# Changing a minibinder against Lactococcus arsenate reductase

The target, arsenate reductase from Lactococcus: MIKVYFRGSCGSSRRAFSWFEKYNINVQKYQISKMTRSDLVKLLQLSDEGWKDIIKRPGKSSSEVRDAITYMELLSFNEALDFVLSHPYVLQTPIIIDGNNYLIGYNEDEIRKFLPKEYRRHRLLSE

The starting binder, 66 residues long: MSEKDREAKRLFRRLLRRQARGRRLSAQEEDRIFKHVAERYPPDSDEELLRYVELMEEVEREYYAQ

Co-folded model of the target and the binder:
């Protein structure tokens, strides 16, 4: 089951939803503030660079976001989880999770990994 | 606590002692240890995955209390 964590003000989140609708793929939609501890740990486990892949870039962010990210460097693993869950504004959106697959942000090519094989086969046959 | 959880906790302790050597680990170092333990002893559920987070915290508290 595909989960999409989103922010209403996020254009990339809206593009991801439009893409899933276009291909008739059902997804579970959650506002980013609904991020769960287990999903956050899964994202860290799947990511190559950990928090760097999942949180906003400090150089492209407001001073409030930069200060939060700097503060996170002082935290233990469990404390960082607690902090992010209570400050979801530090997370990039959309966050798309399906089993052992994930995607952060909207990418027209990478999002195709969420297409099921039978769905692609069906589309070709239906013209 | 399951035997798998005990084995995971022992591995957390071993890796922490090897890498930390008395200093505080960075978030990236902690993440790498977590990934290593989860690869060696794969959690069977979200509940067990979160338990591993708690086990790592316990190991850290024990290590730095000495």
């Amino acid at each position: 089951m595909i989960k999409v964590y989103f922010r209403g003000s996020c254009g990339s989140s809206r593009r991801a939803f439009s893409w899933f609708e276009k291909y008739n793929i059902n997804v579970q939609k959650y506002q980013i503030s609904k991020m769960t501890r287990s999903d956050l740990v899964k994202l860290l486990q799947l990511s190559d660079e950990g928090w760097k892949d999942i949180i906003k870039r400090p150089g492209k962010s407001s001073s409030e976001v930069r200060d939060a990210i700097t503060y996170m460097e002082l935290l233990s693993f469990n404390e960082a989880l607690d902090f992010v869950l209570s400050h979801p504004y530090v997370l990039q959106t959309p966050i798309i999770i399906d089993g052992n697959n994930y995607l952060i942000g909207y990418n027209e090519d990478e999002i195709r990994k969420f297409l099921p094989k039978e769905y692609r086969r069906h589309r070709l046959l239906s013209e | 606590m399951s035997e798998k959880d005990r084995e995971a906790k022992r591995l957390f302790r071993r890796l922490l002692r090897r890498q930390a050597r008395g200093r505080r680990l960075s978030a990236q170092e902690e993440d790498r240890i977590f990934k290593h333990v989860a690869e060696r002893y794969p959690p069977d559920s979200d509940e067990e995955l979160l338990r591993y987070v708690e086990l790592m915290e316990e190991v850290e508290r024990e290590y730095y209390a000495q």

The target site spans two largely helical stretches, R37 to K52 and M72 to L81, mixing nonpolar side chains such as V41, W51 and F77 with polar ones such as K42, Q45 and N78. All structures and outcomes here are model predictions, and experiments might disagree.

Each variant is built on, and compared with, the best design so far, called the working design. Changed residues are the binder's, and their partners are the target's.

## 1. E39D

E39D shortens an acidic side chain in helix 2. The starting design has no reliable pose, so its contacts are unknown. The variant's predicted grip on the target tightens, and it becomes the working design. The binder's D39 makes no lasting contact, so the interface does not explain the gain.

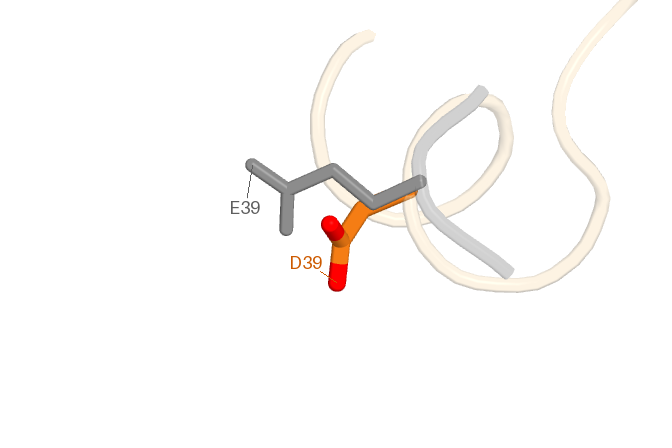
E39D, with the old side chain gray and the new one orange; target residues, blue in close-ups, are too distant to appear. Each close-up shows one of several predicted models, with close polar atoms joined by dashes; a bond that most other predictions lack is treated as absent in the text.

## 2. E57D/E60Q

In helix 3, E57 rests against N78 and hydrogen-bonds to it, while E60 grazes S76. Think of E57D/E60Q as a predicted upgrade to binding; both changes are kept. D57 only brushes N78, and Q60 has no steady partner. These sparser contacts do not explain the improvement, and neither change can be credited alone.

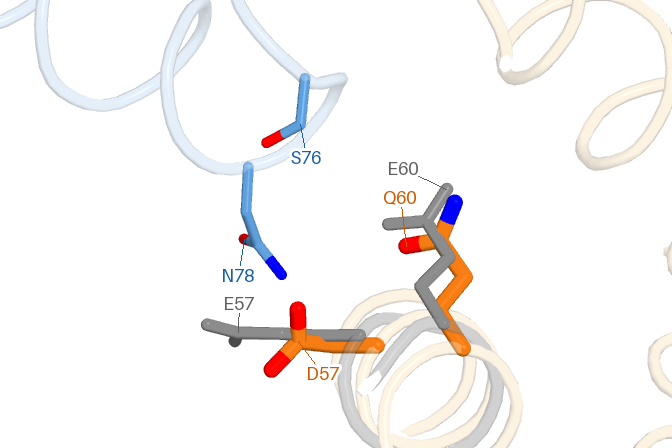
E57D/E60Q beside target S76 and N78.

## 3. R24E

R24, in a binder loop, forms a salt bridge with E79. R24E is expected to lower affinity and is dropped. E24 finds no lasting partner, and losing the attraction to E79 is the likely cost.

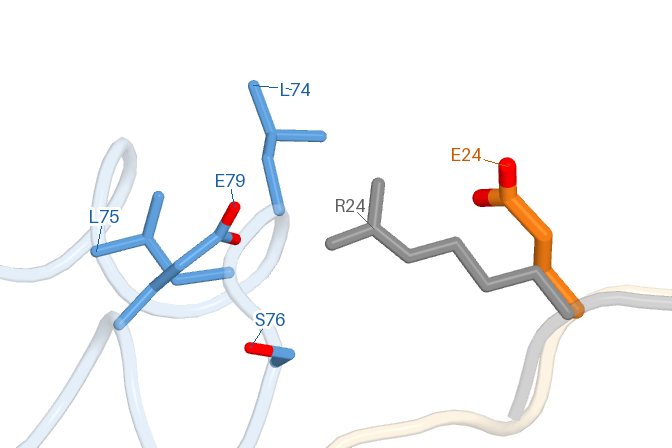
R24E near target L74, L75, S76 and E79.

## 4. D31N/K35R/D46L

In helix 2, D31 lies against F77, while K35 touches Q45 and hydrogen-bonds to the L44 backbone. D46, in helix 3, touches S38 and pairs with the charge of K42. The modelled grip of D31N/K35R/D46L neither tightens nor loosens appreciably, so the working design stays.

N31 adds contact with L44. R35 hydrogen-bonds along the target backbone from Q45 to D48 and forms a salt bridge with D48. The binder's L46 keeps S38 but gives up K42. Gains and losses may cancel.

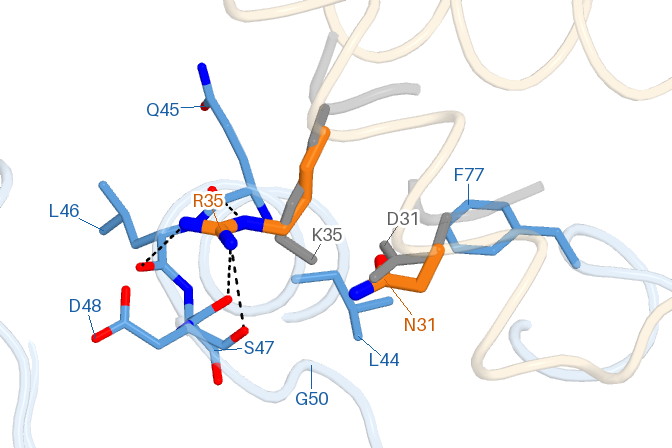
K35R and D31N with target L44 through D48, G50 and F77.

## 5. K35T/V53Q

K35 meets L44 and Q45, and V53, in helix 3, sits against V41 and F77. Think of K35T/V53Q as a major downgrade to predicted binding; it is discarded. No reliable pose remains. Threonine may be too short to replace lysine, or glutamine too large and polar for valine's nonpolar surroundings.

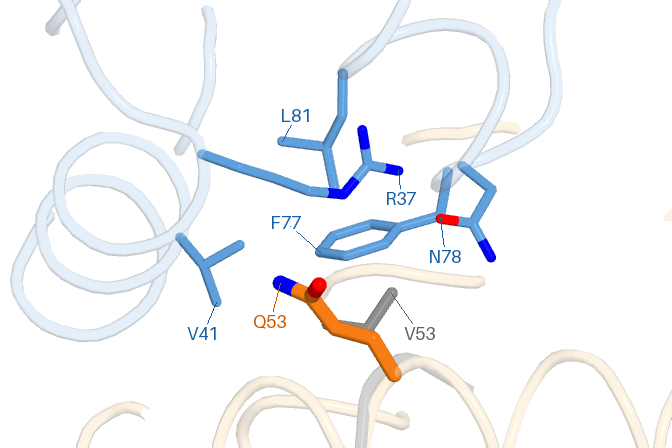
V53Q laid onto the earlier pose, with target R37, V41, F77, N78 and L81.

## 6. D31L/L50H

D31 touches F77, and L50, in helix 3, leans on R37 and S38. D31L/L50H is expected to leave affinity roughly intact and is not adopted. L31 reaches L44 and G50 as well as F77, but H50 only skims R37, and the binder's F34 loses F77. Added packing in one place may offset losses elsewhere.

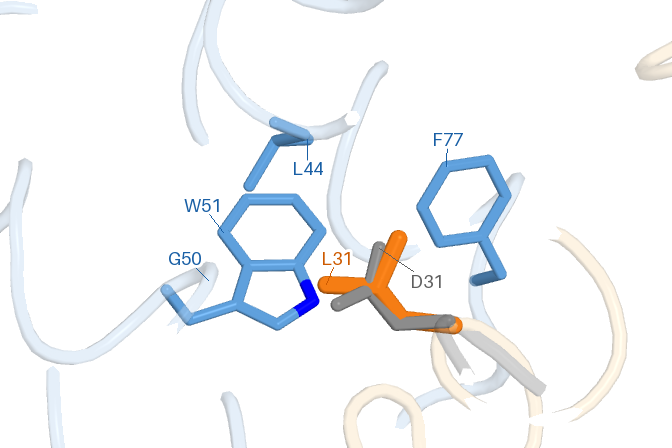
D31L among target L44, G50, W51 and F77.

## 7. D46A/V53L

D46 contacts S38 and K42, while V53 contacts V41 and F77. With D46A/V53L the predicted grip loosens sharply, and the working design stands. The model cannot place this binder with confidence. Leucine is nonpolar like valine, so its shape may fit poorly, but D46A could equally be responsible.

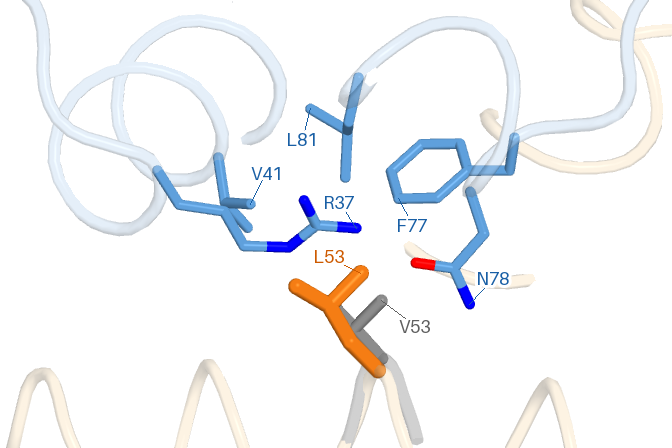
V53L laid onto the earlier pose, with target R37, V41, F77, N78 and L81.

## 8. D57Q

D57 lightly touches N78, and D57Q makes it longer and uncharged. Think of this as a downgrade to computed binding, so aspartate stays. Q57 actually packs more fully against N78. The contacts do not explain the loss, a reminder that touching more need not help.

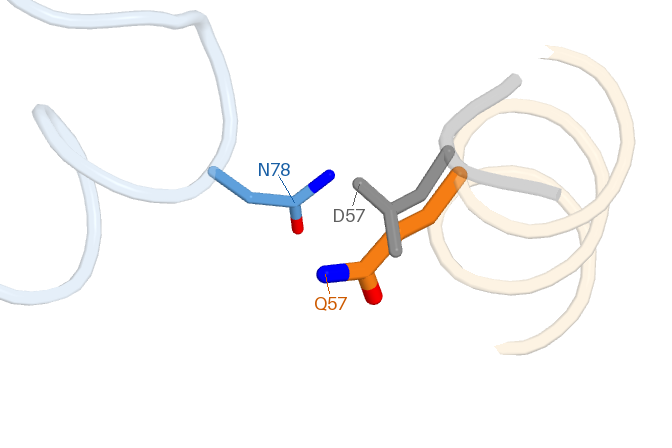
D57Q beside target N78.

## 9. D46Q

D46Q puts a neutral amide in place of the acid that meets S38 and K42. It is expected to lower affinity greatly and is set aside. No dependable pose survives. Losing the salt bridge may contribute, but variant 4 tolerated leucine here alongside two other changes, so charge cannot be the whole explanation.

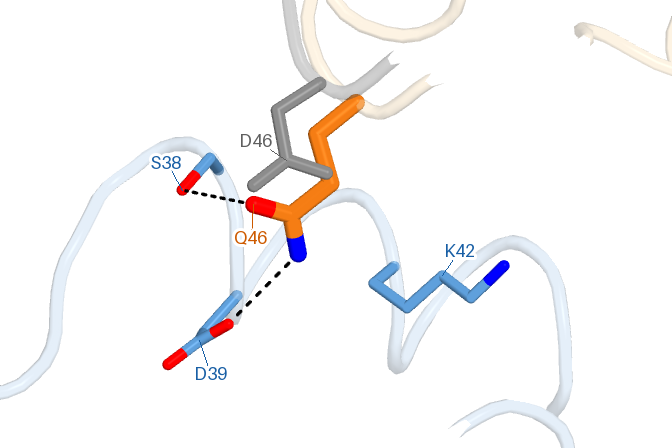
D46Q near target S38, D39 and K42.

## 10. V53H

V53H introduces a polar ring where valine nestles against V41 and F77. The modelled grip loosens drastically, and valine stays. The binder again lacks a reliable pose. This change isolates position 53 and, with the glutamine and leucine variants, suggests a snug space suited to a compact nonpolar side chain.

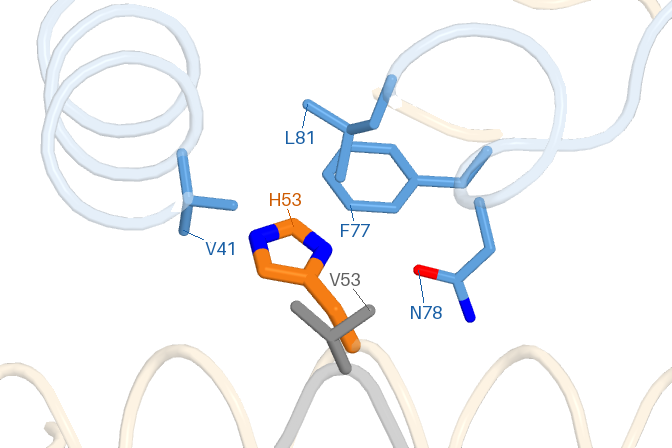
V53H with target V41, F77, N78 and L81.

## 11. R24Q/D57S

R24 pairs with E79, and D57 grazes N78. Think of R24Q/D57S as a predicted downgrade to binding; neither change is kept. Q24 has no stable contact, while S57 still grazes N78. The missing salt bridge is a plausible cause, as in variant 3, though D57S may contribute.

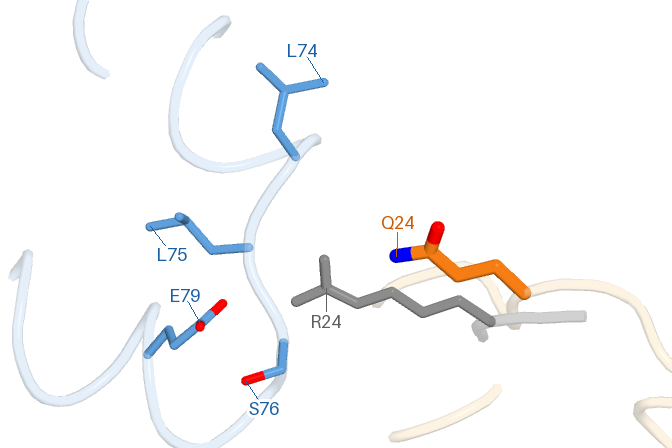
R24Q near target L74, L75, S76 and E79.

## 12. D46P

D46P places proline in helix 3, where aspartate meets S38 and K42. It is expected to lower affinity steeply and is not carried forward. No trustworthy pose emerges. Proline lacks both the charge and a backbone NH, and may disturb the local structure, although the similar result with glutamine leaves the cause open.

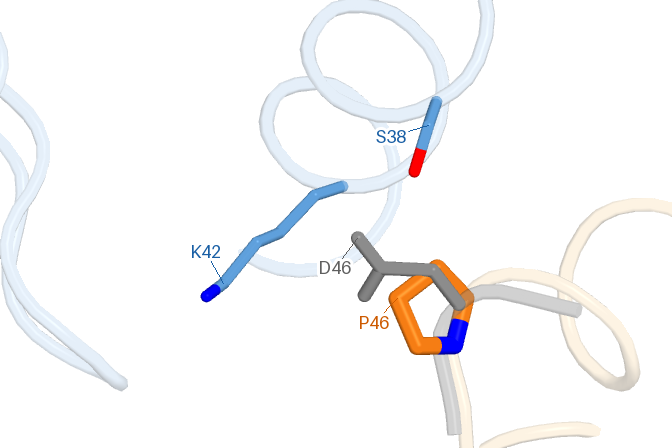
D46P beside target S38 and K42.

## 13. F34V

F34, in helix 2, lays its ring against V41 and F77. The predicted grip of F34V loosens, so phenylalanine stays. V34 loses both partners and only brushes Q45, while the binder's D46 ends up near the like-charged target D39. Valine is probably too small to cover the nonpolar patch.

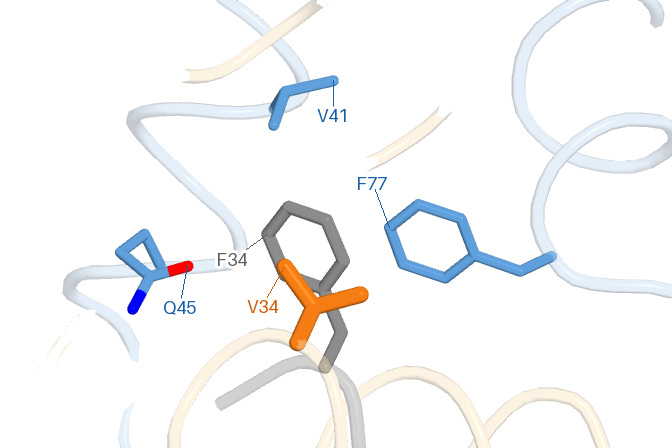
F34V with target V41, Q45 and F77.

## 14. A27V/M56L/R61K

A27, in helix 2, just reaches L75. In helix 3, M56 rests on F77 and R61 has no steady partner. Think of A27V/M56L/R61K as an upgrade to modelled binding; it becomes the working design.

V27 now packs against W51, L56 keeps F77, and K61 remains unengaged. The binder's Q28 also gains a hydrogen bond to E73. Valine covering the tryptophan is a plausible benefit, but no variant separates the three changes.

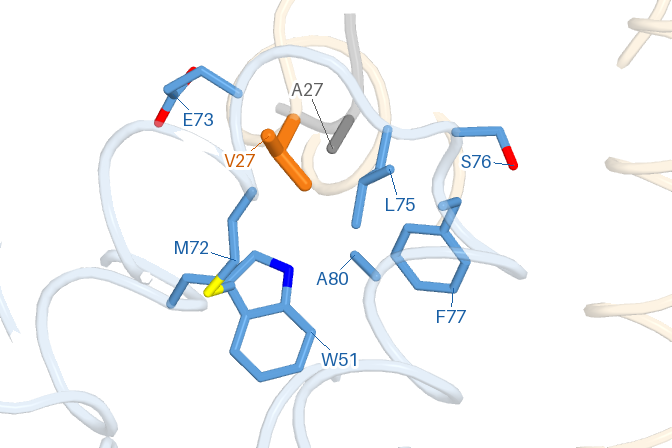
A27V among target W51, M72, E73, L75, S76, F77 and A80.

## 15. E30P/L49K/D57E

E30, in helix 2, lies against S76 and F77 and hydrogen-bonds to the F77 backbone. In helix 3, L49 contacts V41 and K42, and D57 now rests on N78. E30P/L49K/D57E is expected to lower affinity substantially and is dropped.

P30 keeps only its packing on F77. K49 trades K42 for Q45, and E57 approaches the acidic E79. Both form new hydrogen bonds, to Q45 and S76 respectively, but a proline in the helix, a charge beside V41 and repulsion from E79 could each outweigh them.

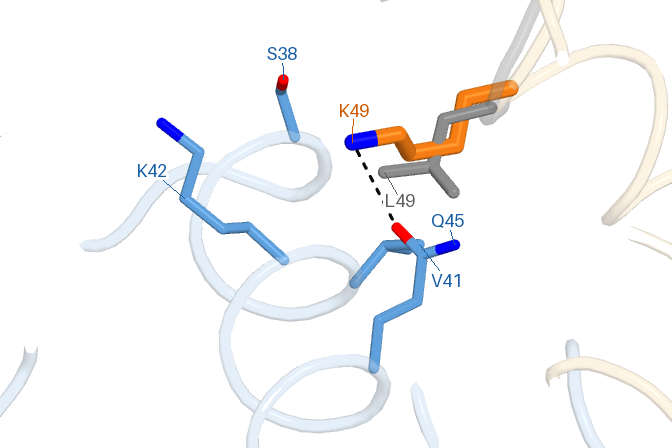
L49K with target S38, V41, K42 and Q45.

## 16. D31G

D31G removes an acidic side chain that lies against F77. The predicted grip tightens greatly, making this the working design. G31 hardly touches F77, but its neighbors rearrange: the binder's K35 switches its backbone hydrogen bond from L44 to Q45 and meets S47, L49 gains Q45, and Q28 lets go of E73.

Having no side chain may let helix 2 settle more favorably. Losing the charge alone seems insufficient, since the asparagine and leucine variants brought no clear gain, though both carried other changes.

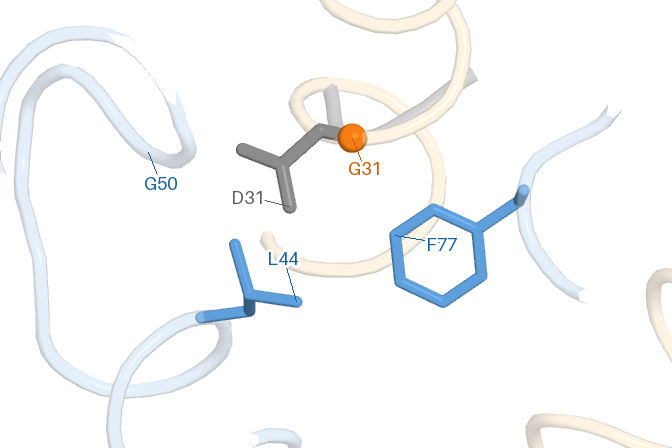
D31G near target L44, G50 and F77.

## 17. E30K/K35L/D57S

E30 and K35 hydrogen-bond to the backbones of F77 and Q45 respectively, while D57 rests on N78. Think of E30K/K35L/D57S as a severe downgrade to predicted binding; the working design is unchanged. No reliable pose is found. Lysine cannot accept a hydrogen bond as glutamate does, and leucine's side chain cannot donate one, so two anchors may be lost together. D57S may add to the cost.

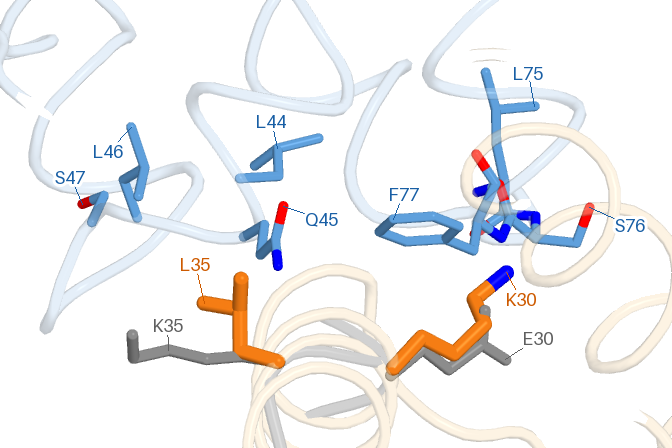
K35L and E30K laid onto the earlier pose, with target L44 through S47 and L75 through F77.

## The final design

The best design overall is variant 16, which carries A27V/D31G/E39D/M56L/E57D/E60Q/R61K. It has a confidently modelled interface and far better predicted binding than the start.

Its sequence: MSEKDREAKRLFRRLLRRQARGRRLSVQEEGRIFKHVADRYPPDSDEELLRYVELLDEVQKEYYAQ

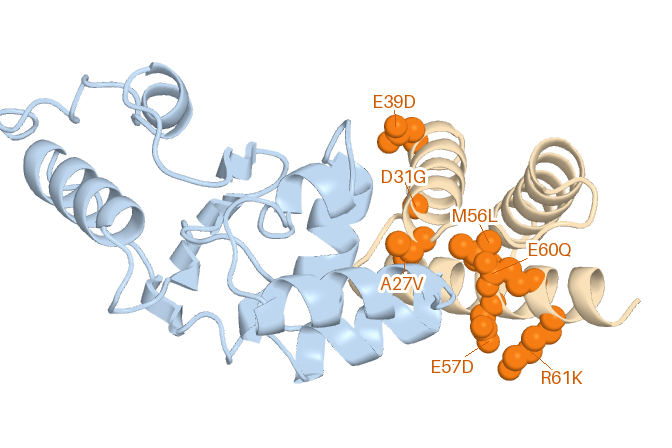
The final complex, with the target pale blue, the binder pale orange and side chains that differ from the start as orange spheres.

## What this target wants

The predictions favor nonpolar cover for target V41 and F77. The binder supplies a large aromatic at 34 and a compact valine at 53, flanked by leucines at 49, 50 and 56. Valine at 27 extends the cover to W51, and glycine at 31 gives the clearest single gain.

Around this core, the favored design hydrogen-bonds to the target backbone through Q28 (to E49), E30 (to F77) and K35 (to Q45), and sets a short aspartate at 57 against N78. The binder's R24 and D46 also look worth keeping, although their earlier salt bridges are not among the final contacts.

The predictions argue against shrinking F34, enlarging V53, removing the positive charge at 24, or putting glutamine at 57 or glutamine or proline at 46. Replacing E30 or L49, or making position 35 uncharged, also looks risky, though these were tested only in combination.